The target was a YlxR domain-containing protein from Microbacteriaceae. Its binding site was an arginine-rich surface of strands, loops and helical segments, approached here by an 88-residue helical minibinder. All structures and outcomes described are computed predictions, not measurements.

Target sequence: MEPVRTCVGCRSRAPRSSLLRVVAQDSELVVDPSATRPGRGAWLHPVEECLELALKRRAFGRALRVEGTLDTATIRSQFIRTG

Starting binder: SNEEMYRAMYAVAERHAGRRRARRFVNRMMRIARNGGSDDQMFQVMADLTSTLSRSQLAAMDRDFARALYFNPEMNDFIMDFFDEILD

Co-folded model of the target and the binder:
């Protein structure tokens, strides 16, 4: 059976294959596409609505046990192409 | 390895819930993995392991799992999801 995870944005459970893994790297939120980076990751629907919900609720810092401010610039750019 | 992961999980569970509950916990998790069980079954195993713990004990166990499973992100993320559910 396919594993399920809870989207940290909308709080709905979904198949892991439908979600993106997000980790904190050097106090910066980044997508972990292969889901292989060590430590804990938060899972998120790959849509802007869920990213904004998670950021508004400060869900990443709480879930990842990170004190202080997490830089969101990289993950925001990963959801919106600028190139 | 999976063996190293389950030994680490046993150690955390034993520290917080004692030897009997820790042995039952690890045996049930291993059985679920072997038999292709669901995340709901794994959630129930976690719920049973943690059923007698106070809120501060739950937070301590969560932190210990996070460290012990550093190189096992799949299980680590699952356990984080469980603790987020019950502590929130």
């Amino acid at each position: 059976m396919e594993p399920v995870r809870t989207c940290v944005g909308c709080r709905s459970r979904a198949p892991r294959s439908s979600l993106l893994r997000v980790v904190a790297q050097d106090s910066e939120l980044v997508v972990d596409p292969s889901a292989t980076r060590p430590g804990r990751g938060a899972w998120l629907h790959p849509v802007e609505e869920c990213l904004e919900l998670a950021l508004k609720r400060r869900a990443f810092g709480r879930a990842l046990r990170v004190e202080g401010t997490l830089d969101t610039a990289t993950i925001r750019s990963q959801f919106i192409r600028t190139g | 390895s999976n063996e190293e992961m389950y030994r680490a999980m046993y150690a955390v569970a034993e520290r917080h819930a004692g030897r009997r509950r820790a042995r039952r916990f690890v045996n049930r998790m291993m059985r679920i993995a072997r038999n292709g069980g669901s995340d709901d079954q794994m959630f129930q195993v976690m719920a049973d392991l943690t059923s007698t713990l106070s809120r501060s004990q739950l937070a301590a166990m969560d932190r210990d799992f996070a460290r012990a499973l550093y190189f096992n992100p799949e299980m680590n993320d699952f356990i984080m999801d469980f603790f987020d559910e019950i502590l929130d």

The starting binder met this positive surface largely with acids: Asp39 on helix 3, Asp62 on helix 4, and Glu74, Asp77, Asp81 and Asp84 along helix 5. Its Asp62, Ala66, Asn76 and Met80 gathered around target Arg40.

Modelling p.Pro73Gln with p.Ile79Glu suggested far poorer binding than the start. Both positions lay on helix 5, where Pro73 had grazed target Arg21 and the loop around Thr36, and Ile79 had grazed Arg40. The variant could not be placed reliably on the target, a loss those faint contacts did not explain.

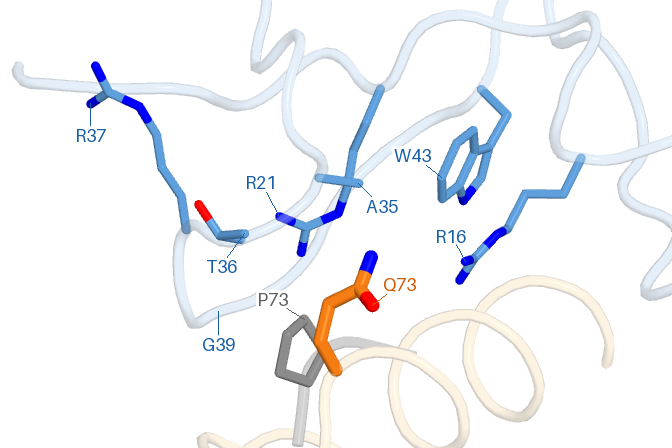
The p.Pro73Gln change, old side chain gray and new orange, with target residues including Arg21, Thr36 and Arg37 in blue. Each close-up shows one of several predicted models, with close polar atoms joined by dashes; a bond that most other predictions lack is treated as absent in the text.

In the p.Ala66Tyr and p.Ile79Asp variant, predicted recognition of the target was far poorer. Ala66, on helix 4, had rested against target Arg40, with Ile79 at that arginine's edge. No dependable complex emerged. The ring may have crowded Arg40, or aspartate, a poor helix former, may have unsettled helix 5.

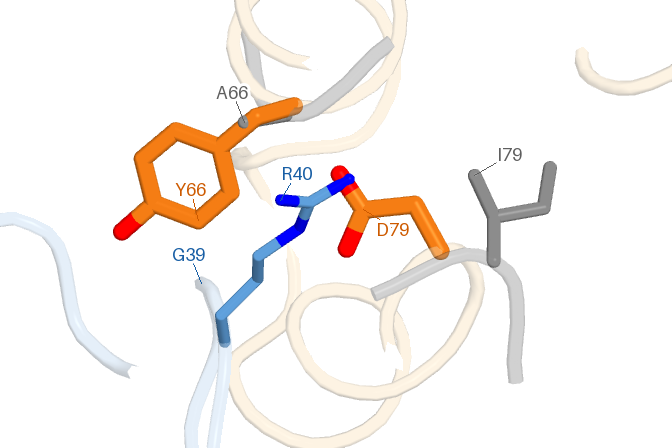
The p.Ala66Tyr and p.Ile79Asp changes, overlaid on the earlier pose beside target Gly39 and Arg40.

As a result of p.Gly36Leu and p.Ala66Trp, much of the predicted affinity was lost. The binder's loop residue Gly36 had only brushed target Met1, and the variant had no settled placement. Bulk beside target Arg40 was again a suspect, although replacing a loop glycine can also strain a backbone.

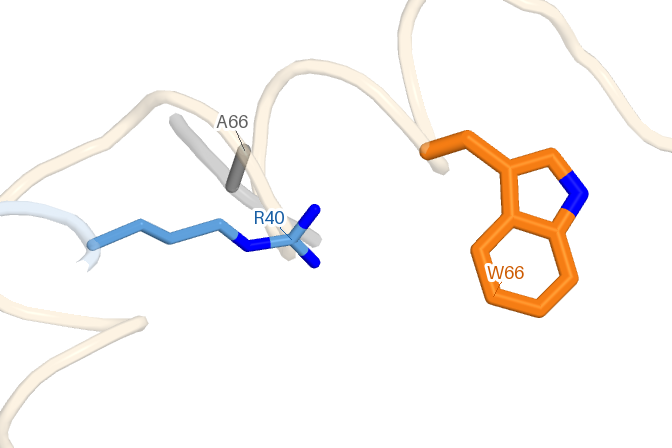
The p.Ala66Trp change, overlaid on the earlier pose beside target Arg40.

In the p.Phe43Gln and p.Asp77Lys variant, the modelled interaction was greatly weakened. Asp77 had formed a salt bridge with target Arg21 and hydrogen bonds with Trp43 and the Gly41 backbone. Lysine reversed that charge, a plausible reason why no clear binding mode remained. Phe43, on helix 3, had no steady target contact, but its loss could have harmed the fold.

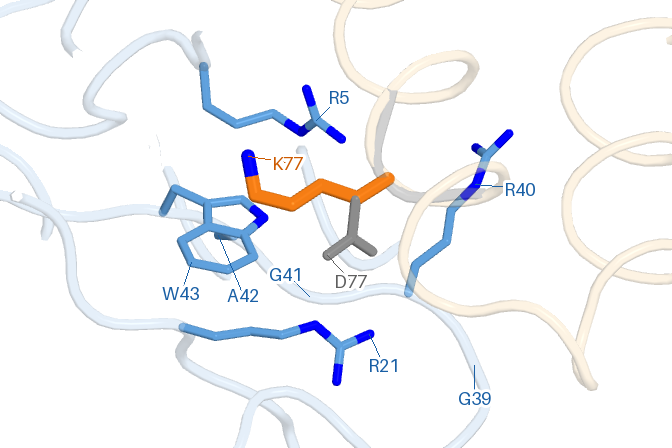
The p.Asp77Lys change, overlaid on the earlier pose near target Arg21, Gly41 and Trp43.

Engineered into the running best, p.Asn76Ser loosened predicted binding sharply. Asn76 had lain against target Arg40 and hydrogen-bonded to it, whereas serine only skimmed Gly39 and Arg40. New packing between binder Phe71 and target Pro38 did not compensate. Serine was polar but apparently too short.

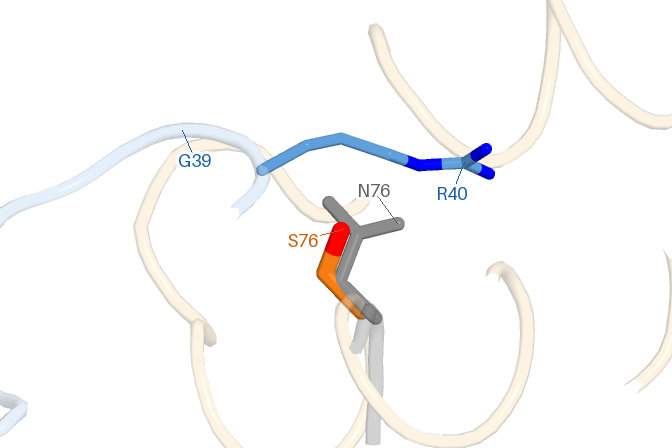
The p.Asn76Ser change beside target Gly39 and Arg40.

What p.Asp62Glu and p.Glu74Asp did to computed binding was weaken it severely. Asp62 had bridged target Arg40 and Arg65, while Glu74 had paired with Arg16. Both charges survived, yet the binder's placement became uncertain, suggesting that side-chain length mattered at one or both positions.

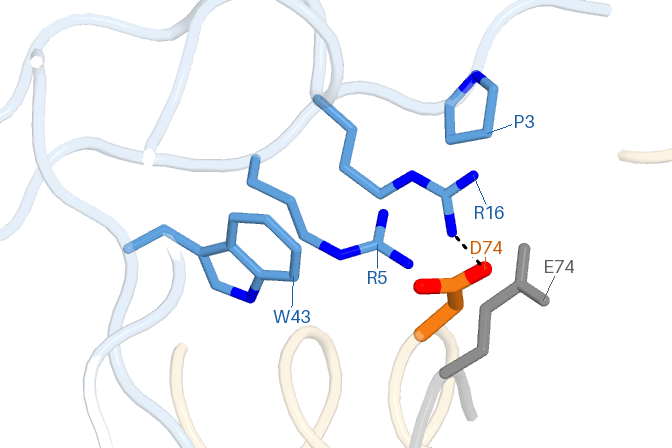
The p.Glu74Asp change near target Arg5, Arg16 and Trp43.

Modelling p.Ser38Val with p.Asp62Trp suggested much poorer binding. Ser38, in a binder loop, had touched target Met1. With no reliable complex to inspect, the likelier cause seemed the loss of both Asp62 salt bridges, though the valine could not be excluded.

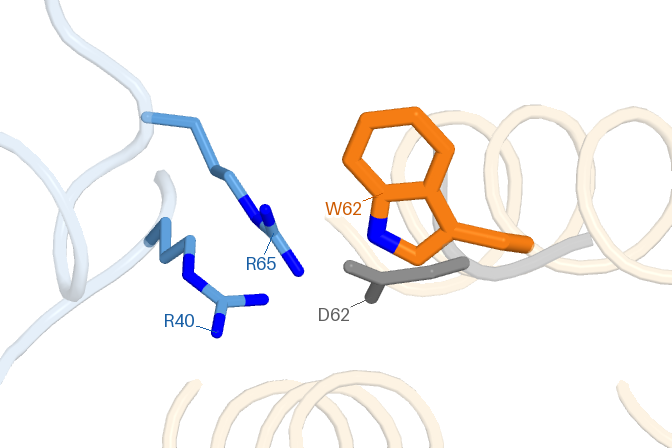
The p.Asp62Trp change beside target Arg40 and Arg65.

In the p.Asp39Tyr variant, predicted recognition was poorer. Asp39 had contacted target Pro3 and Val4, hydrogen-bonded to the Val4 backbone and paired with Arg5. Tyrosine instead lay against Val4 and Arg13 and hydrogen-bonded to Thr6, while binder Asp84 switched from target Arg65 to Arg11. The new contacts apparently did not make up for the lost acid.

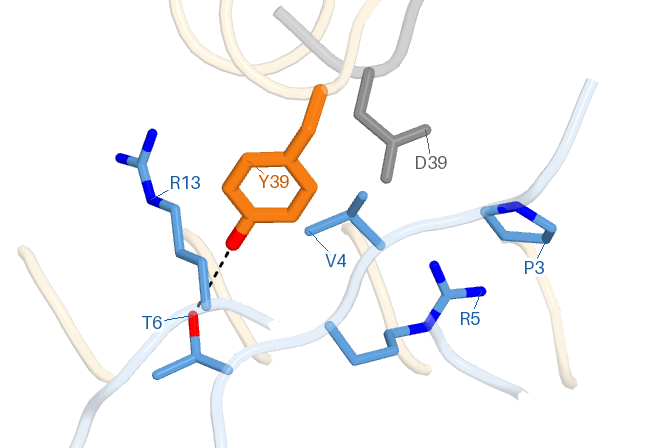
The p.Asp39Tyr change among target Val4, Arg5, Thr6 and Arg13.

As a result of p.Asp39Val and p.Pro73Thr, predicted affinity fell steeply. Valine could not form the salt bridge to target Arg5, and threonine removed a proline that may have helped start helix 5. The variant had no trustworthy pose, and the two effects could not be separated.

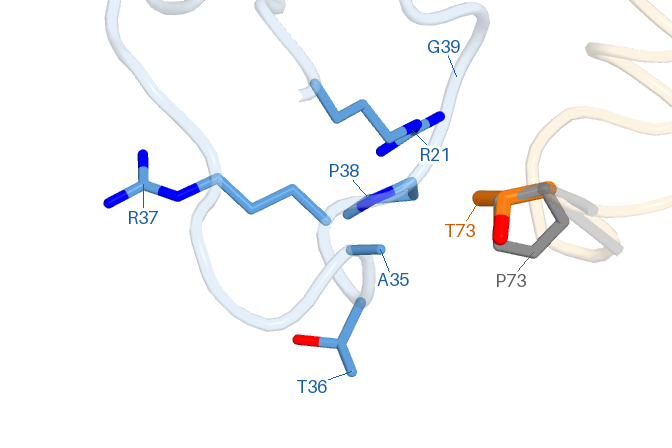
The p.Pro73Thr change near target Arg21 and the stretch from Ala35 to Gly39.

In the p.Tyr70His and p.Asn76Trp variant, the computed interaction was severely weakened. Tyr70, in the loop before helix 5, had covered target Pro38 and Gly39 and shared a backbone hydrogen bond with Gly39. No convincing complex remained. Histidine offered less packing surface, and tryptophan probably could not reproduce asparagine's fit against target Arg40.

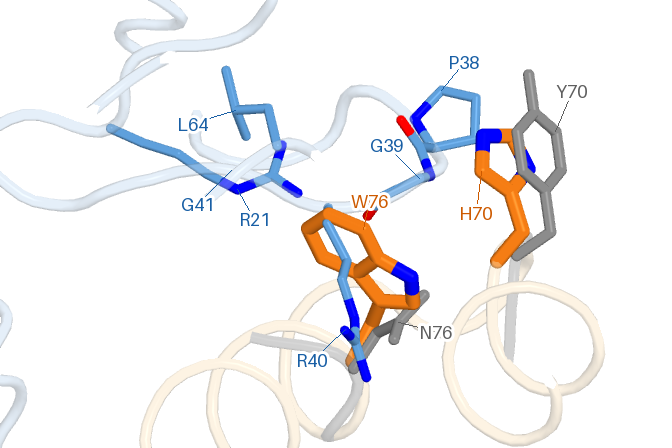
The p.Tyr70His and p.Asn76Trp changes, overlaid on the earlier pose near target Pro38, Gly39 and Arg40.

Introduced into the running best, p.Tyr70Glu and p.Asp88Arg greatly loosened predicted binding. The binder's terminal Asp88 had held no steady contact, so losing the ring against target Pro38 was the readier explanation. With two changes and no well-defined pose, that remained an inference.

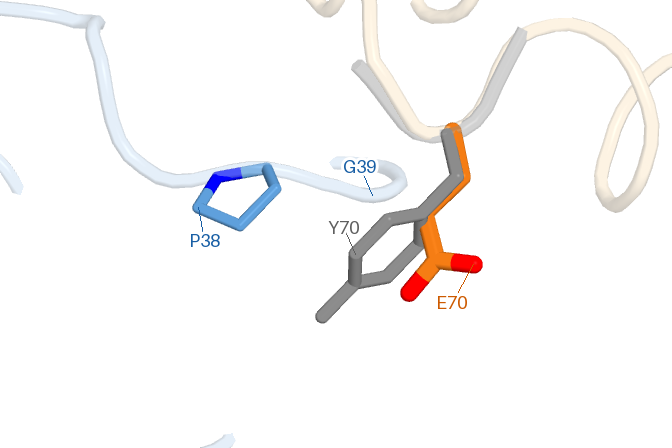
The p.Tyr70Glu change beside target Pro38 and Gly39.

The effect of p.Asn76Leu and p.Met80Arg on modelled binding was to weaken it drastically. Leucine lacked asparagine's hydrogen-bonding amide, and arginine put a positive charge where Met80 had nestled against target Arg40 and Ala63. Either could have accounted for the absence of a reliable complex.

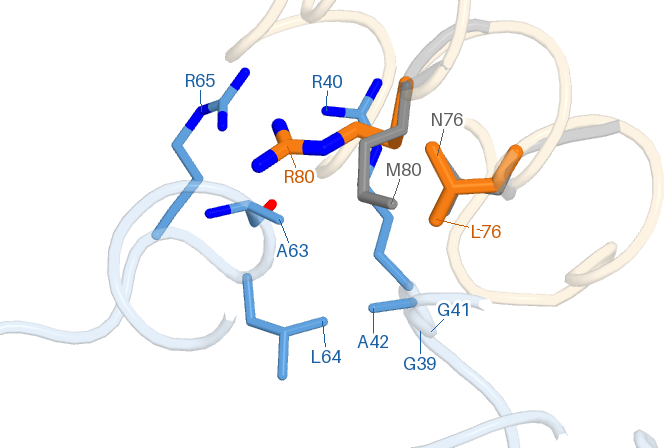
The p.Asn76Leu and p.Met80Arg changes, overlaid on the earlier pose near target Arg40, Ala63 and Arg65.

Modelling p.Asp39Glu suggested better binding. Glutamate kept the packing with target Pro3 and the salt bridge to Arg5 but gave up the Val4 contacts, and binder Asp77 stopped packing against target Gly41. The contacts alone did not explain the gain, though the longer acid may have reached Arg5 more comfortably. This variant replaced the start as the running best.

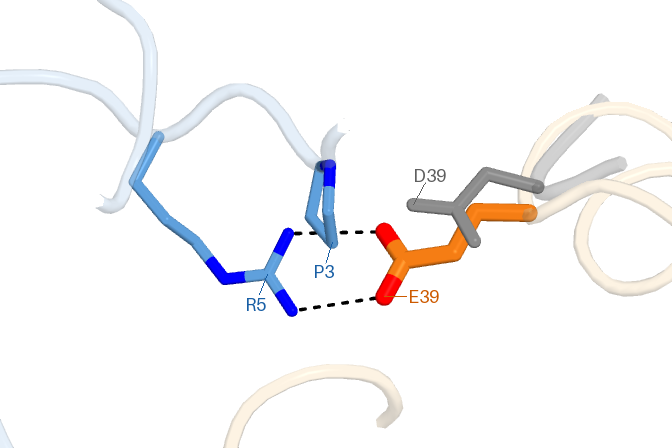
The p.Asp39Glu change beside target Pro3 and Arg5, with the old binder overlaid on the new pose.

In the p.Asn76Glu variant, predicted recognition was far poorer. An acid beside target Arg40 might have looked attractive, but the binder could no longer be placed with confidence. Taken with the serine result, this suggested that the position depended on asparagine's particular length and amide group.

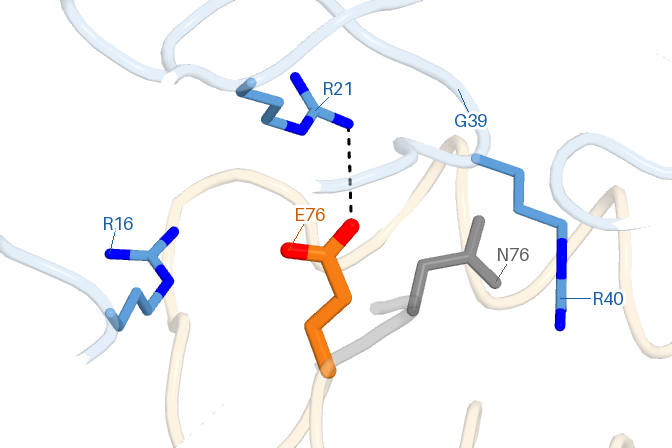
The p.Asn76Glu change near target Arg21, Gly39 and Arg40.

As a result of p.Glu74Gln, predicted affinity was neither appreciably gained nor lost. Glutamine replaced the salt bridge to target Arg16 with a hydrogen bond and packing. It also hydrogen-bonded to the target's Ala35 backbone and, through its own backbone, to Arg5, while binder Asp77 regained its packing against target Gly41. These contacts seemed to offset the lost charge, and the running best kept Glu74.

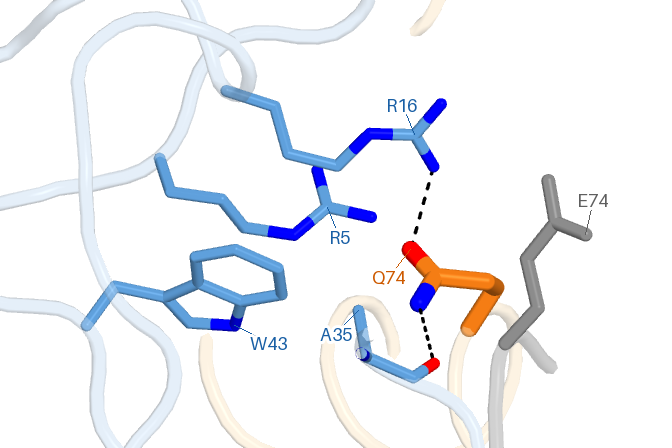
The p.Glu74Gln change among target Arg5, Arg16, Ala35 and Trp43.

In the p.Ala59Arg and p.Met80Gly variant, the modelled interaction was strengthened. Position 59, on helix 4, had no steady target contact before or after. Gly80 gave up methionine's packing against target Arg40 and Ala63, but its backbone hydrogen-bonded to Arg65. Binder Asp62 now packed against that arginine, binder Arg63 paired with target Glu67, and a backbone hydrogen bond to target Arg40 passed from Asp62 to Asn76. Removing the methionine may have let the target's arginines settle differently, although neither change was tested alone. Both were carried forward.

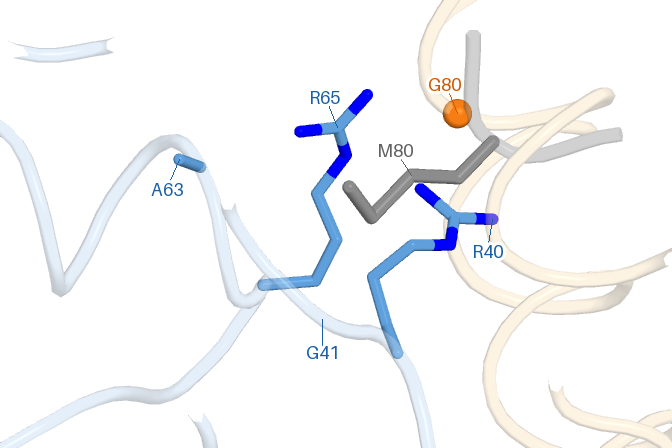
The p.Met80Gly change near target Arg40, Ala63 and Arg65.

Built into the running best, p.Asp62Trp and p.Glu74Trp loosened predicted binding severely. They removed the acids paired with target Arg40, Arg65 and Arg16, and no credible pose remained. Since position 74 had tolerated losing its charge, the likelier causes were the loss of Asp62 or the bulk of either ring.

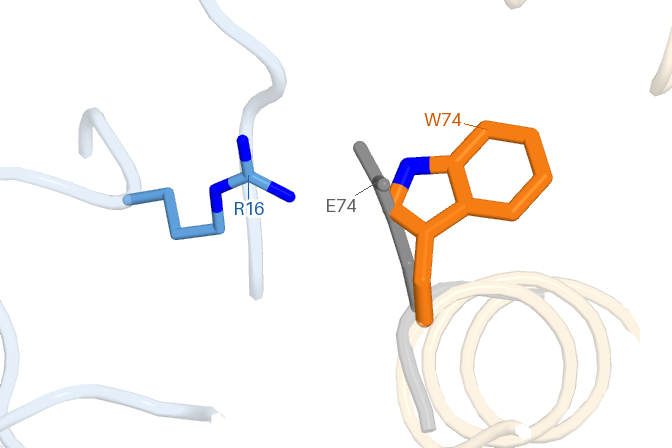
The p.Glu74Trp change, overlaid on the earlier pose beside target Arg16.

What p.Asp84Phe and p.Glu85Arg did to predicted binding was strengthen it. Near the end of helix 5, Phe84 traded a salt bridge with target Arg65 for packing against Thr6, Val8 and Ala63. Arg85 lay against target Arg13, which Glu85 had scarcely reached, and binder Arg59 now met target Arg65, both despite like charges. The Gly80 hydrogen bond and the binder Arg63 salt bridge disappeared. Covering a largely nonpolar patch plausibly outweighed these costs, but the phenylalanine's share was not isolated. Both changes were kept.

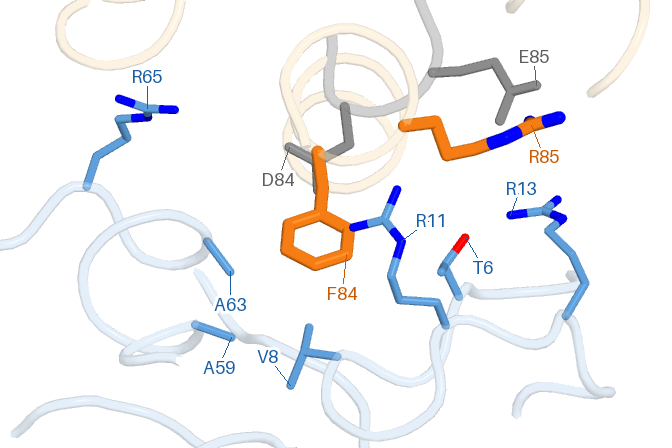
The p.Asp84Phe and p.Glu85Arg changes among target Thr6, Val8, Arg13, Ala63 and Arg65.

That variant was the best overall, combining p.Asp39Glu, p.Ala59Arg, p.Met80Gly, p.Asp84Phe and p.Glu85Arg. It was predicted to bind far better than the start, with a confidently modelled interface.

Final binder: SNEEMYRAMYAVAERHAGRRRARRFVNRMMRIARNGGSEDQMFQVMADLTSTLSRSQLRAMDRDFARALYFNPEMNDFIGDFFFRILD

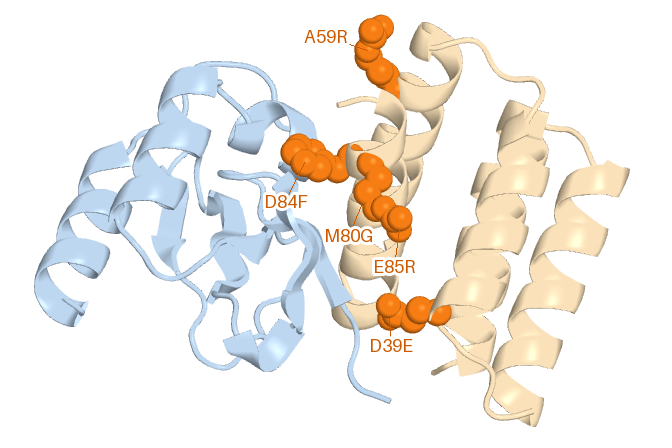
The final complex, with the target pale blue, the binder pale orange and side chains differing from the start as orange spheres.

Against this target, the predictions favored well-placed binder acids facing the target's arginines: Glu39 at Arg5, Asp62 at Arg40 and Arg65, and Asp77 at Arg21. Asp81 and Asp88 also paired with target Arg13 and Arg62 in the final model, though their individual worth was untested. Position 39 did best with glutamate, while position 74 accepted glutamate or glutamine. Along the target loop from Pro38 to Gly41, the clearest preference was for binder Asn76, with a small Ala66 and an aromatic Tyr70 supported only by paired changes. Glycine at 80 and phenylalanine at 84 were each favored alongside a new arginine, so positive charge was tolerated in places. The predictions argued against replacing Asn76 or removing the acid at 39 and, less directly, against crowding target Arg40, altering binder Asp62 or reversing the charge at 77.